Nanobody variants against a peptidyl-prolyl cis-trans isomerase

Target peptidyl-prolyl cis-trans isomerase: MKKGQWQKALLALCTAGMILAAGCSQEKQGNQEKDKGEDSMNKATITMENGAKIHIQLDDEQAPITVENFVELVQDGFYDGLTFHRIEPGFVIQGGDPQGNGTGGPGHTIKGEFKANGVNNTISHERGVISMARAQDYDSAGSQFFITLDDAAFLDGQYAAFGTVDEESMEVVDAIVEQYLTGGKAPVMESIVMDD

Starting nanobody: EVQLLESGGGEVQPGGSLRLSCAASGFTVSLSLVSWYRQAPGKQREWVSVIVLDDLTFYAESVKGRFTISRDNAKNTLYLQMSSLRAEDTAVYYCAKLLLVNKKFRPEYWGQGTLVTVKP

Predicted starting complex, target first:
């Protein structure tokens, strides 16, 4: 009873998986040199202060403005030393705020790349999706991002998902959450770097 | 210690309005899954509304368009603005801090409740 509305929405298959964006899929198939260059710029690694690594595959076709912003901040060293300041067990971890409390950003905002804002981003917030945090304004994302710990498809069309985290890395994320829950401090991202 | 303290209940006529408040301590409302539930006499407690992340809101069908959930992060307080009240809205209203467990919201902490009575 308490959850029936959410479960029905989750089971609606989030028609975001139904692709009117066949052109995007087609373009990814067509070019060997494009794939290599974009793979180089489309993968990032978070190294936690304890040495644990989280590997991210970015999706610049679904969320090009968001990915470009993220890559720029990574390459500027913006995320180095920042924390996962928000940990909601079973739901999300959120970080990338230079203030460490949810109020900070990089001094600029970007367009919200999601369906409620007129952008056909079809990435569903399944476990291991990286997505942009924002304020109430749809165009208020700056630097803060979250990673889903479990399927949260009720976020689909409302937030700019822009990449995925493989299951091996998600086991690292789960361990970080567990250590935090046993009285730990906010986990520190020593660095985020683009993969070679 | 986590505490949730509801207030603002009372008697109203049909079509009237009330605003419920839930003052929270021991956790940060803006960083949590927070929700309103209600329990009518002789019935099981049912979900009313939830606010997540950056003020994304969801409502039970029976209250959609009449109730508005919100929060004031500076006061660490959750609100439920109720309008166009009907006799079937008579219940004890509870705020709750939730966890997401196996893709389901599960209440972790409850407030004491505040009674709303809509006269027939």
């Amino acid at each position: 009873m308490k959850k029936g509305q959410w479960q029905k929405a989750l089971l609606a298959l989030c028609t975001a998986g139904m692709i009117l964006a066949a052109g995007c899929s087609q373009e990814k198939q067509g070019n060997q040199e494009k794939d290599k260059g974009e793979d180089s710029m489309n993968k990032a690694t978070i190294t936690m202060e304890n040495g644990a690594k989280i590997h991210i595959q970015l999706d610049d076709e679904q969320a090009p403005i968001t990915v470009e912003n993220f890559v720029e901040l990574v390459q500027d060293g913006f995320y180095d030393g920042l924390t996962f300041h928000r940990i909601e067990p079973g739901f999300v971890i959120q970080g990338g705020d230079p203030q460490g409390n949810g109020t900070g950003g990089p001094g600029h905002t970007i367009k919200g790349e999601f369906k409620a804002n007129g952008v056909n981003n079809t990435i569903s917030h399944e476990r291991g999706v990286i997505s942009m945090a924002r304020a109430q304004d749809y165009d208020s994302a700056g630097s803060q991002f979250f990673i889903t710990l479990d399927d949260a498809a009720f976020l689909d069309g409302q937030y700019a998902a822009f990449g995925t985290v493989d299951e091996e890395s998600m086991e690292v994320v789960d361990a970080i959450v567990e250590q935090y829950l046993t009285g730990g401090k906010a986990p520190v991202m020593e660095s985020i770097v683009m993969d070679d | 210690e986590v505490q949730l303290l509801e207030s603002g209940g009372g008697e109203v006529q049909p079509g009237g309005s009330l605003r419920l408040s839930c003052a929270a301590s021991g956790f940060t409302v803006s960083l949590s899954l927070v929700s309103w539930y209600r329990q009518a006499p002789g019935k099981q407690r049912e979900w009313v509304s939830v606010i997540v992340l950056d003020d994304l809101t969801f409502y039970a069908e029976s209250v959609k368009g009449r109730f508005t959930i919100s929060r004031d992060n500076a006061k660490n307080t959750l609100y439920l603005q109720m309008s166009s009240l009907r006799a079937e809205d008579t219940a004890v209203y509870y705020c709750a801090k939730l966890l997401l467990v196996n893709k389901k919201f599960r209440p972790e902490y409850w407030g004491q409740g505040t009674l709303v009575t809509v006269k027939p």

All structures and binding effects described here are computed and await experimental testing.

The edit N102D leaves predicted binding essentially unchanged. This CDR3 residue only grazes target D150 as either asparagine or aspartate, so the added charge appears to matter little, although the pose shifts. The starting nanobody remains the parent sequence, the running best on which each design is built.

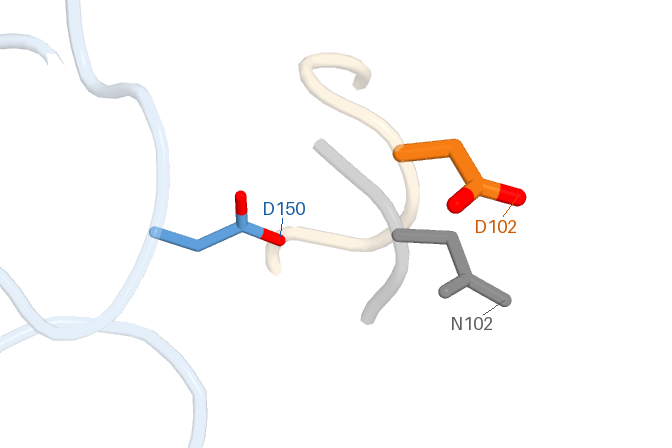
N102D beside target D150, with the old side chain gray, the new one orange and the target blue. The close-ups each come from a single predicted structure, whose polar contacts are dashed; the description keeps to bonds found in a majority of the models.

L56S, in CDR2, is predicted to impair binding severely and is not kept. Leucine rests against target Q158 and Y159, whereas the serine design has no reliable pose. A small polar side chain probably cannot cover this surface.

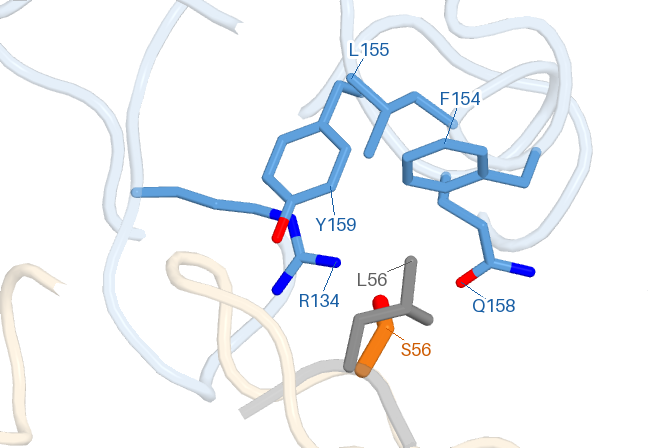
L56S laid onto the parent pose, near target Q158 and Y159.

With F58G, also in CDR2, the design matches the parent sequence in silico and is not adopted. Contacts with target W6 and F154 disappear, while binder L31 gains a backbone hydrogen bond to target R86 in a shifted pose. The ring therefore seems dispensable.

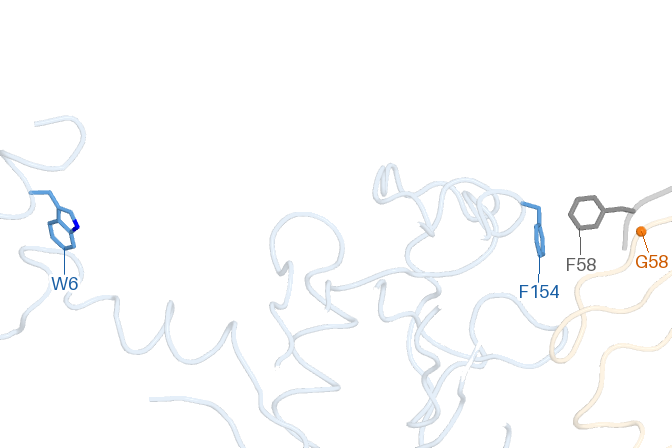
F58G with target W6 and F154.

L100F, in CDR3, is predicted to improve binding greatly. Leucine contacts only target F91, but phenylalanine, in an altered pose, also reaches G90, D151, A152 and F154. The broad ring plausibly fills nonpolar space between the target's aromatic side chains. This design becomes the parent sequence.

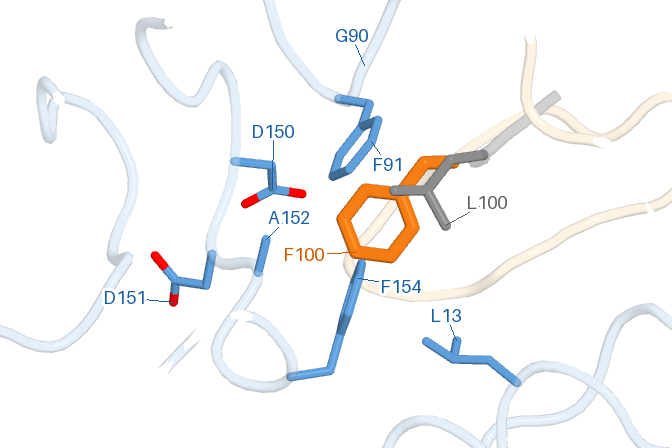
L100F among target G90, F91, D151, A152 and F154.

Together, L33I in CDR1 and L56Y in CDR2 outperform the parent sequence in silico, and both are carried forward. Binder I33 retains the contact with target F91, while Y56 adds target L155 to Q158 and Y159. As the pose adjusts, binder L53 meets target V92 and binder D54 hydrogen-bonds to target Q94. Broader CDR2 contact may explain the gain, but neither edit can be credited alone.

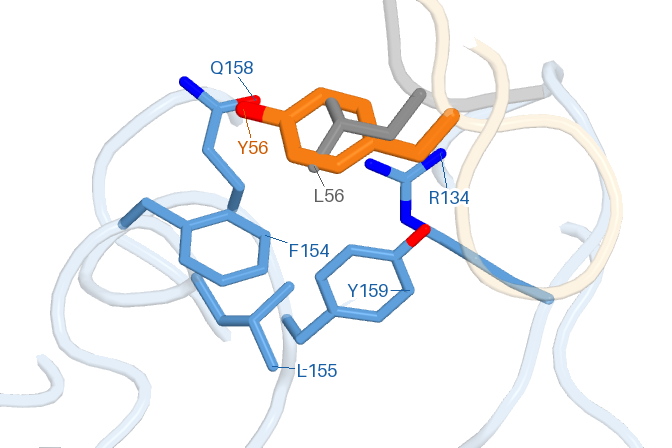
L56Y with target L155, Q158 and Y159.

I33F underperforms heavily in silico and is discarded. Isoleucine lies against target F91, but with phenylalanine the nanobody cannot be placed reliably. Since leucine and isoleucine both fit, the ring may be too bulky.

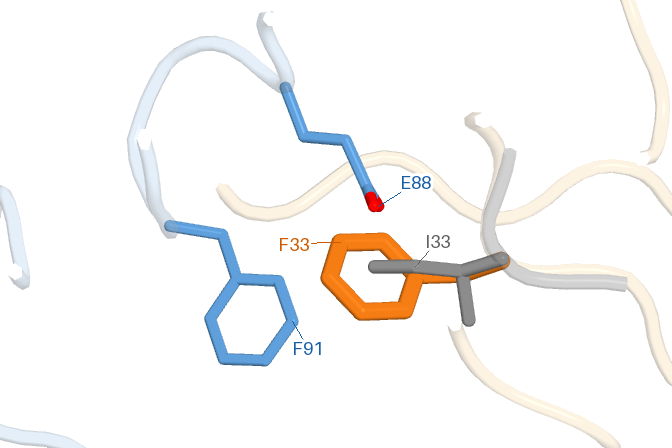
I33F laid onto the parent pose, near target E88 and F91.

Combining F58W with the CDR3 edit K103Y is predicted to impair binding sharply, and neither is retained. In the parent sequence, F58 contacts target F154 and K103 forms a salt bridge with target D151. The new design lacks a dependable pose, which could reflect added bulk, lost charge or both.

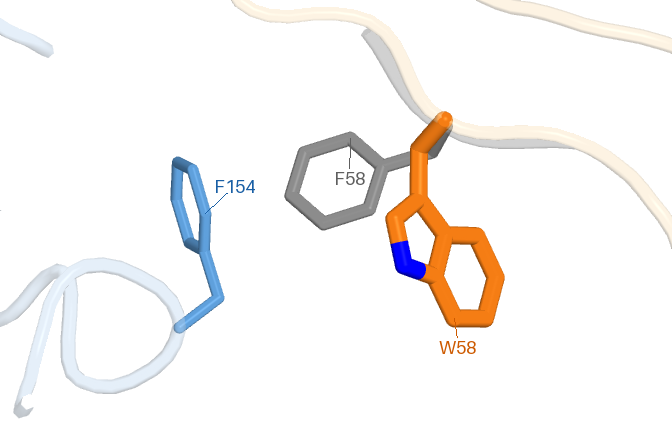
F58W laid onto the parent pose, near target F154.

F100M underperforms by a wide margin in silico, so phenylalanine stays. Methionine touches target G90 and F91 but gives up D151, A152 and F154. The shifted pose brings some new CDR2 contacts, yet binder S30 and L53 lose their backbone hydrogen bonds to target R86. Like leucine, methionine seems unable to span the patch that the ring covers.

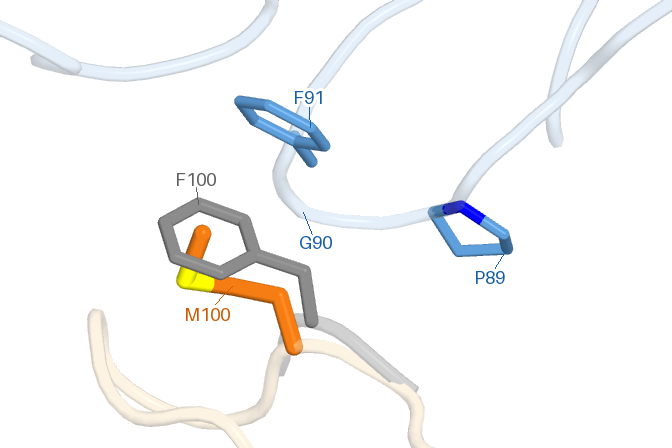
F100M near target G90 and F91, with the parent laid onto the new pose.

For S32K, in CDR1, the prediction is strongly impaired binding, and the edit is dropped. Serine only brushes target R86 and E88, whereas lysine makes a backbone hydrogen bond to E88 in a changed pose. These contacts do not explain the loss.

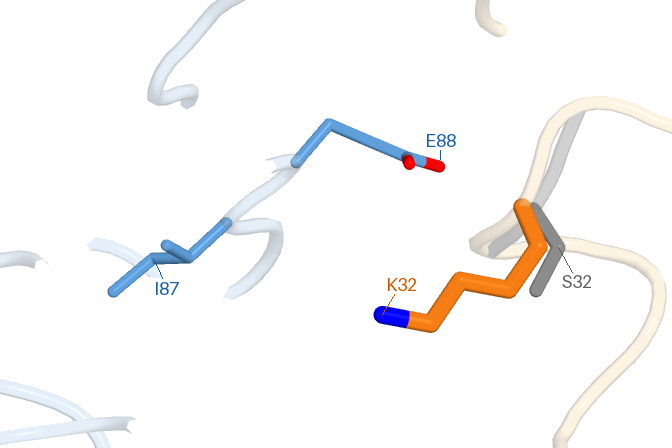
S32K near target I87 and E88, with the parent laid onto the new pose.

The design pairing L31S in CDR1 with F100Y greatly underperforms in silico and is set aside. In the parent sequence, L31 leans on target R86 and F100 covers the patch between target F91 and F154. No credible pose remains, perhaps because serine is too small or the tyrosine hydroxyl is hard to bury.

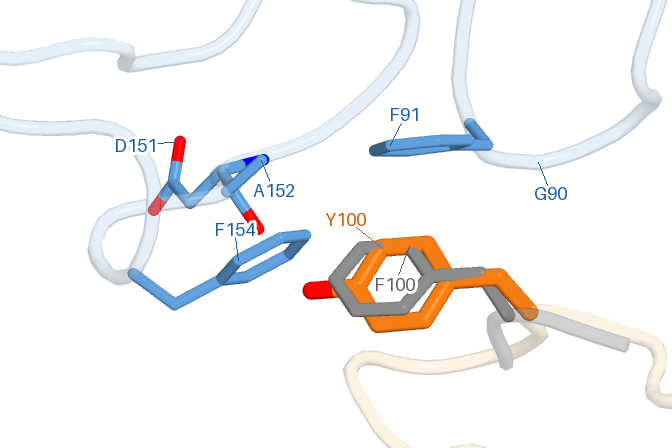
F100Y laid onto the parent pose, near target F91, D151 and F154.

L31D with K103G is likewise predicted to impair binding severely, leaving the parent sequence in place. The edits remove the leucine against target R86 and the lysine paired with target D151, and the binding pose becomes uncertain. Any attraction between the new aspartate and target R86 apparently fails to compensate.

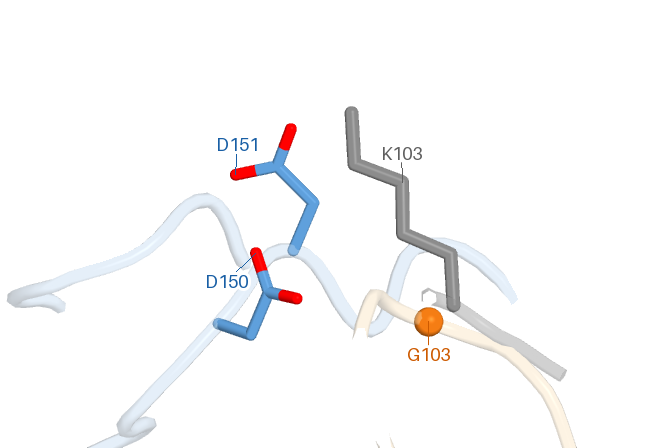
K103G laid onto the parent pose, near target D150 and D151.

L53I, in CDR2, underperforms drastically in silico and is rejected. Leucine nestles among target F91, V92, F146, L155 and Y159 and makes a backbone hydrogen bond to R86. Isoleucine yields no trustworthy pose despite its equal size, suggesting that this pocket tolerates branching near the backbone poorly.

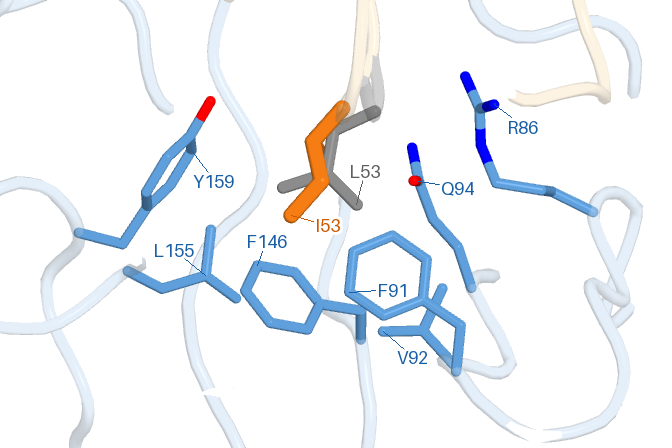
L53I laid onto the parent pose, among target F91, V92, F146, L155 and Y159.

Y56T and N102H together are predicted to impair binding greatly and are not kept. Binder Y56 covers target L155, Q158 and Y159, while N102 hardly reaches target D150; after the edits, no pose is well defined. The earlier serine result points toward the smaller residue 56 as the cause, although histidine may contribute.

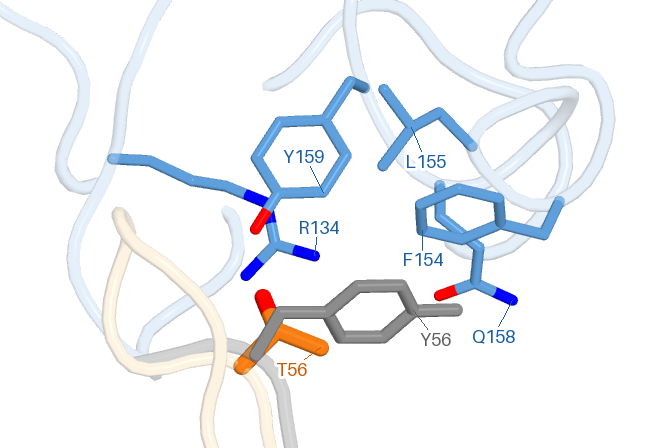
Y56T laid onto the parent pose, near target L155, Q158 and Y159.

K103G alone underperforms in silico, so lysine is retained. Glycine loses the salt bridge to target D151 and only skims D150 and D151. In the shifted pose, binder D55 leaves target Q136, though binder V52 and F100 gain contacts. The loss is milder than with L31D included, suggesting that L31D carries its own cost.

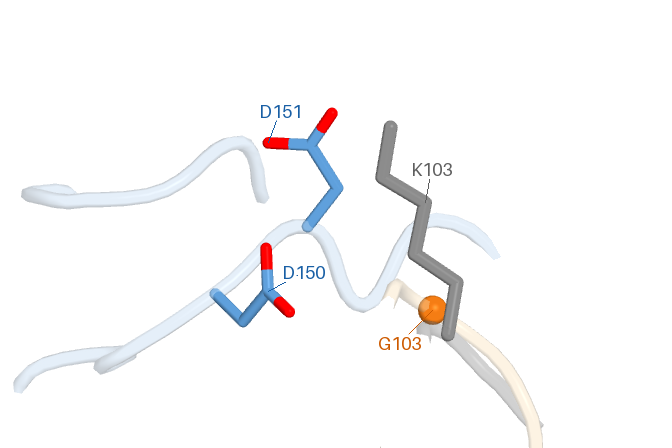
K103G with target D150 and D151.

F105L, in CDR3, is predicted to impair binding substantially and is discarded. Phenylalanine sits against target F154, which leucine scarcely reaches. Binder V52 meets that residue as the pose moves, but this apparently cannot replace the aromatic contact.

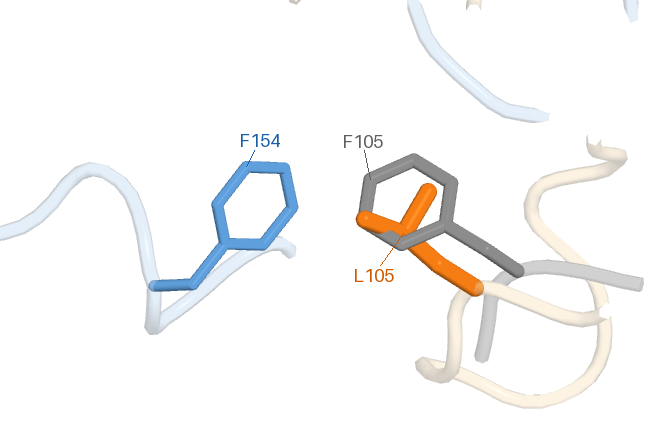
F105L with target F154.

F58I outperforms the parent sequence in silico and is carried forward. Isoleucine makes less contact with target F154 than phenylalanine does, while binder Y56 now reaches that residue. The benefit may be indirect, with the smaller side chain letting the tyrosine settle.

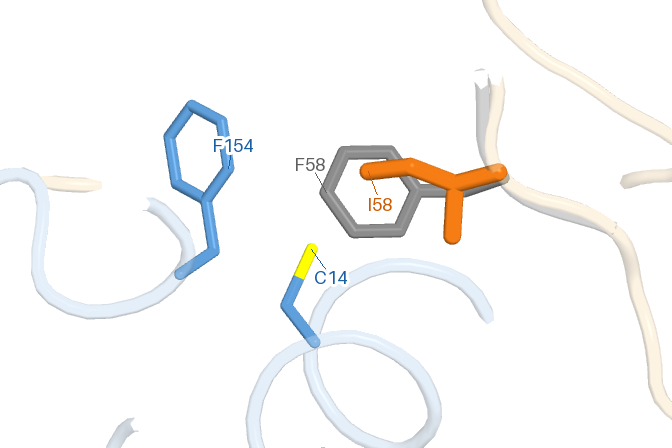
F58I near target C14 and F154, with the parent laid onto the new pose.

R106E, in CDR3, has no appreciable effect on predicted binding and is not adopted. Arginine lightly touches target W6, and glutamate has no persistent partner in the shifted pose. Tolerance of a charge reversal suggests a peripheral position.

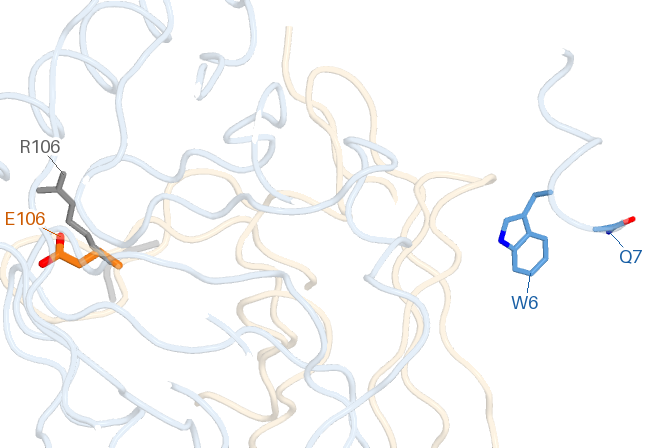
R106E with target W6 and Q7.

L53I combined with I58K underperforms severely in silico and is dropped. Binder I53 keeps target F146 and Y159 but loses F91, V92 and L155, and its backbone hydrogen bond moves from R86 to Y159. Binder K58 loses the faint contact with target F154. The rearranged pose gains other backbone bonds to target R86 but breaks its salt bridge with binder D54. L53I is very costly alone, so the role of I58K is unclear.

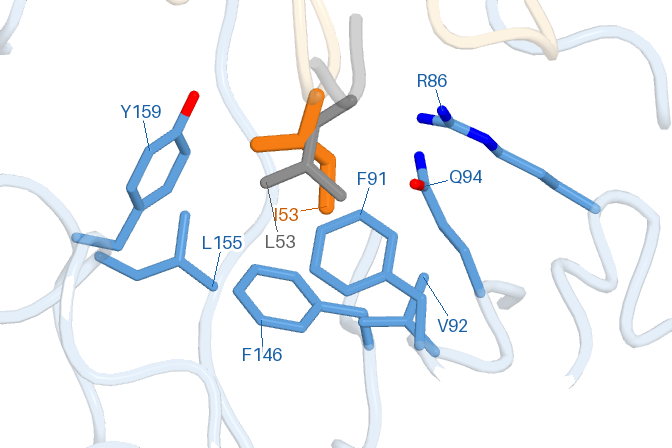
L53I among target R86, F91, F146 and Y159.

The best design carries L33I, L56Y, F58I and L100F, and far outperforms the starting nanobody in silico, with a confidently modelled interface.

Its sequence is: EVQLLESGGGEVQPGGSLRLSCAASGFTVSLSIVSWYRQAPGKQREWVSVIVLDDYTIYAESVKGRFTISRDNAKNTLYLQMSSLRAEDTAVYYCAKLLFVNKKFRPEYWGQGTLVTVKP

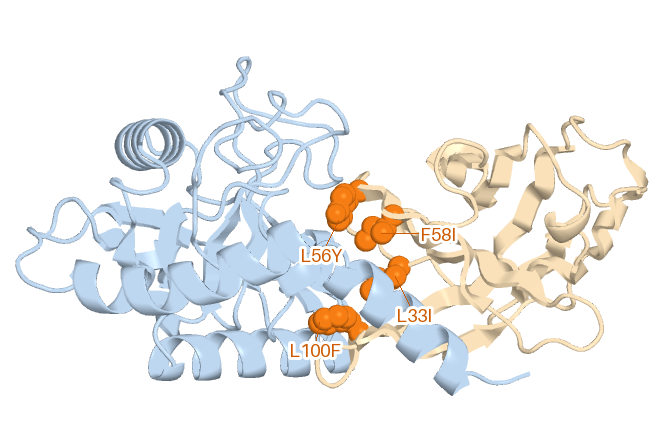
The final complex, with the target pale blue, the binder pale orange and the side chains changed by L33I, L56Y, F58I and L100F as orange spheres.

Overall, the predictions favor closely fitted hydrophobic side chains around target F91, F154 and Y159. On the binder, this means leucine at 53, phenylalanine at 100 and 105, an aliphatic residue at 33 and a large residue such as tyrosine at 56. Isoleucine is preferred to phenylalanine at 58. Around this core, the modelled interface pairs binder K103 with target D151 and binder D54 with target R86 and Q94, while binder L31 lies against target R86. Binder positions 102 and 106 accept acidic residues without benefit. The predictions disfavor isoleucine at 53, phenylalanine at 33, lysine at 32, small polar residues at 56, removal of the lysine at 103 and loss of the ring at 100 or 105.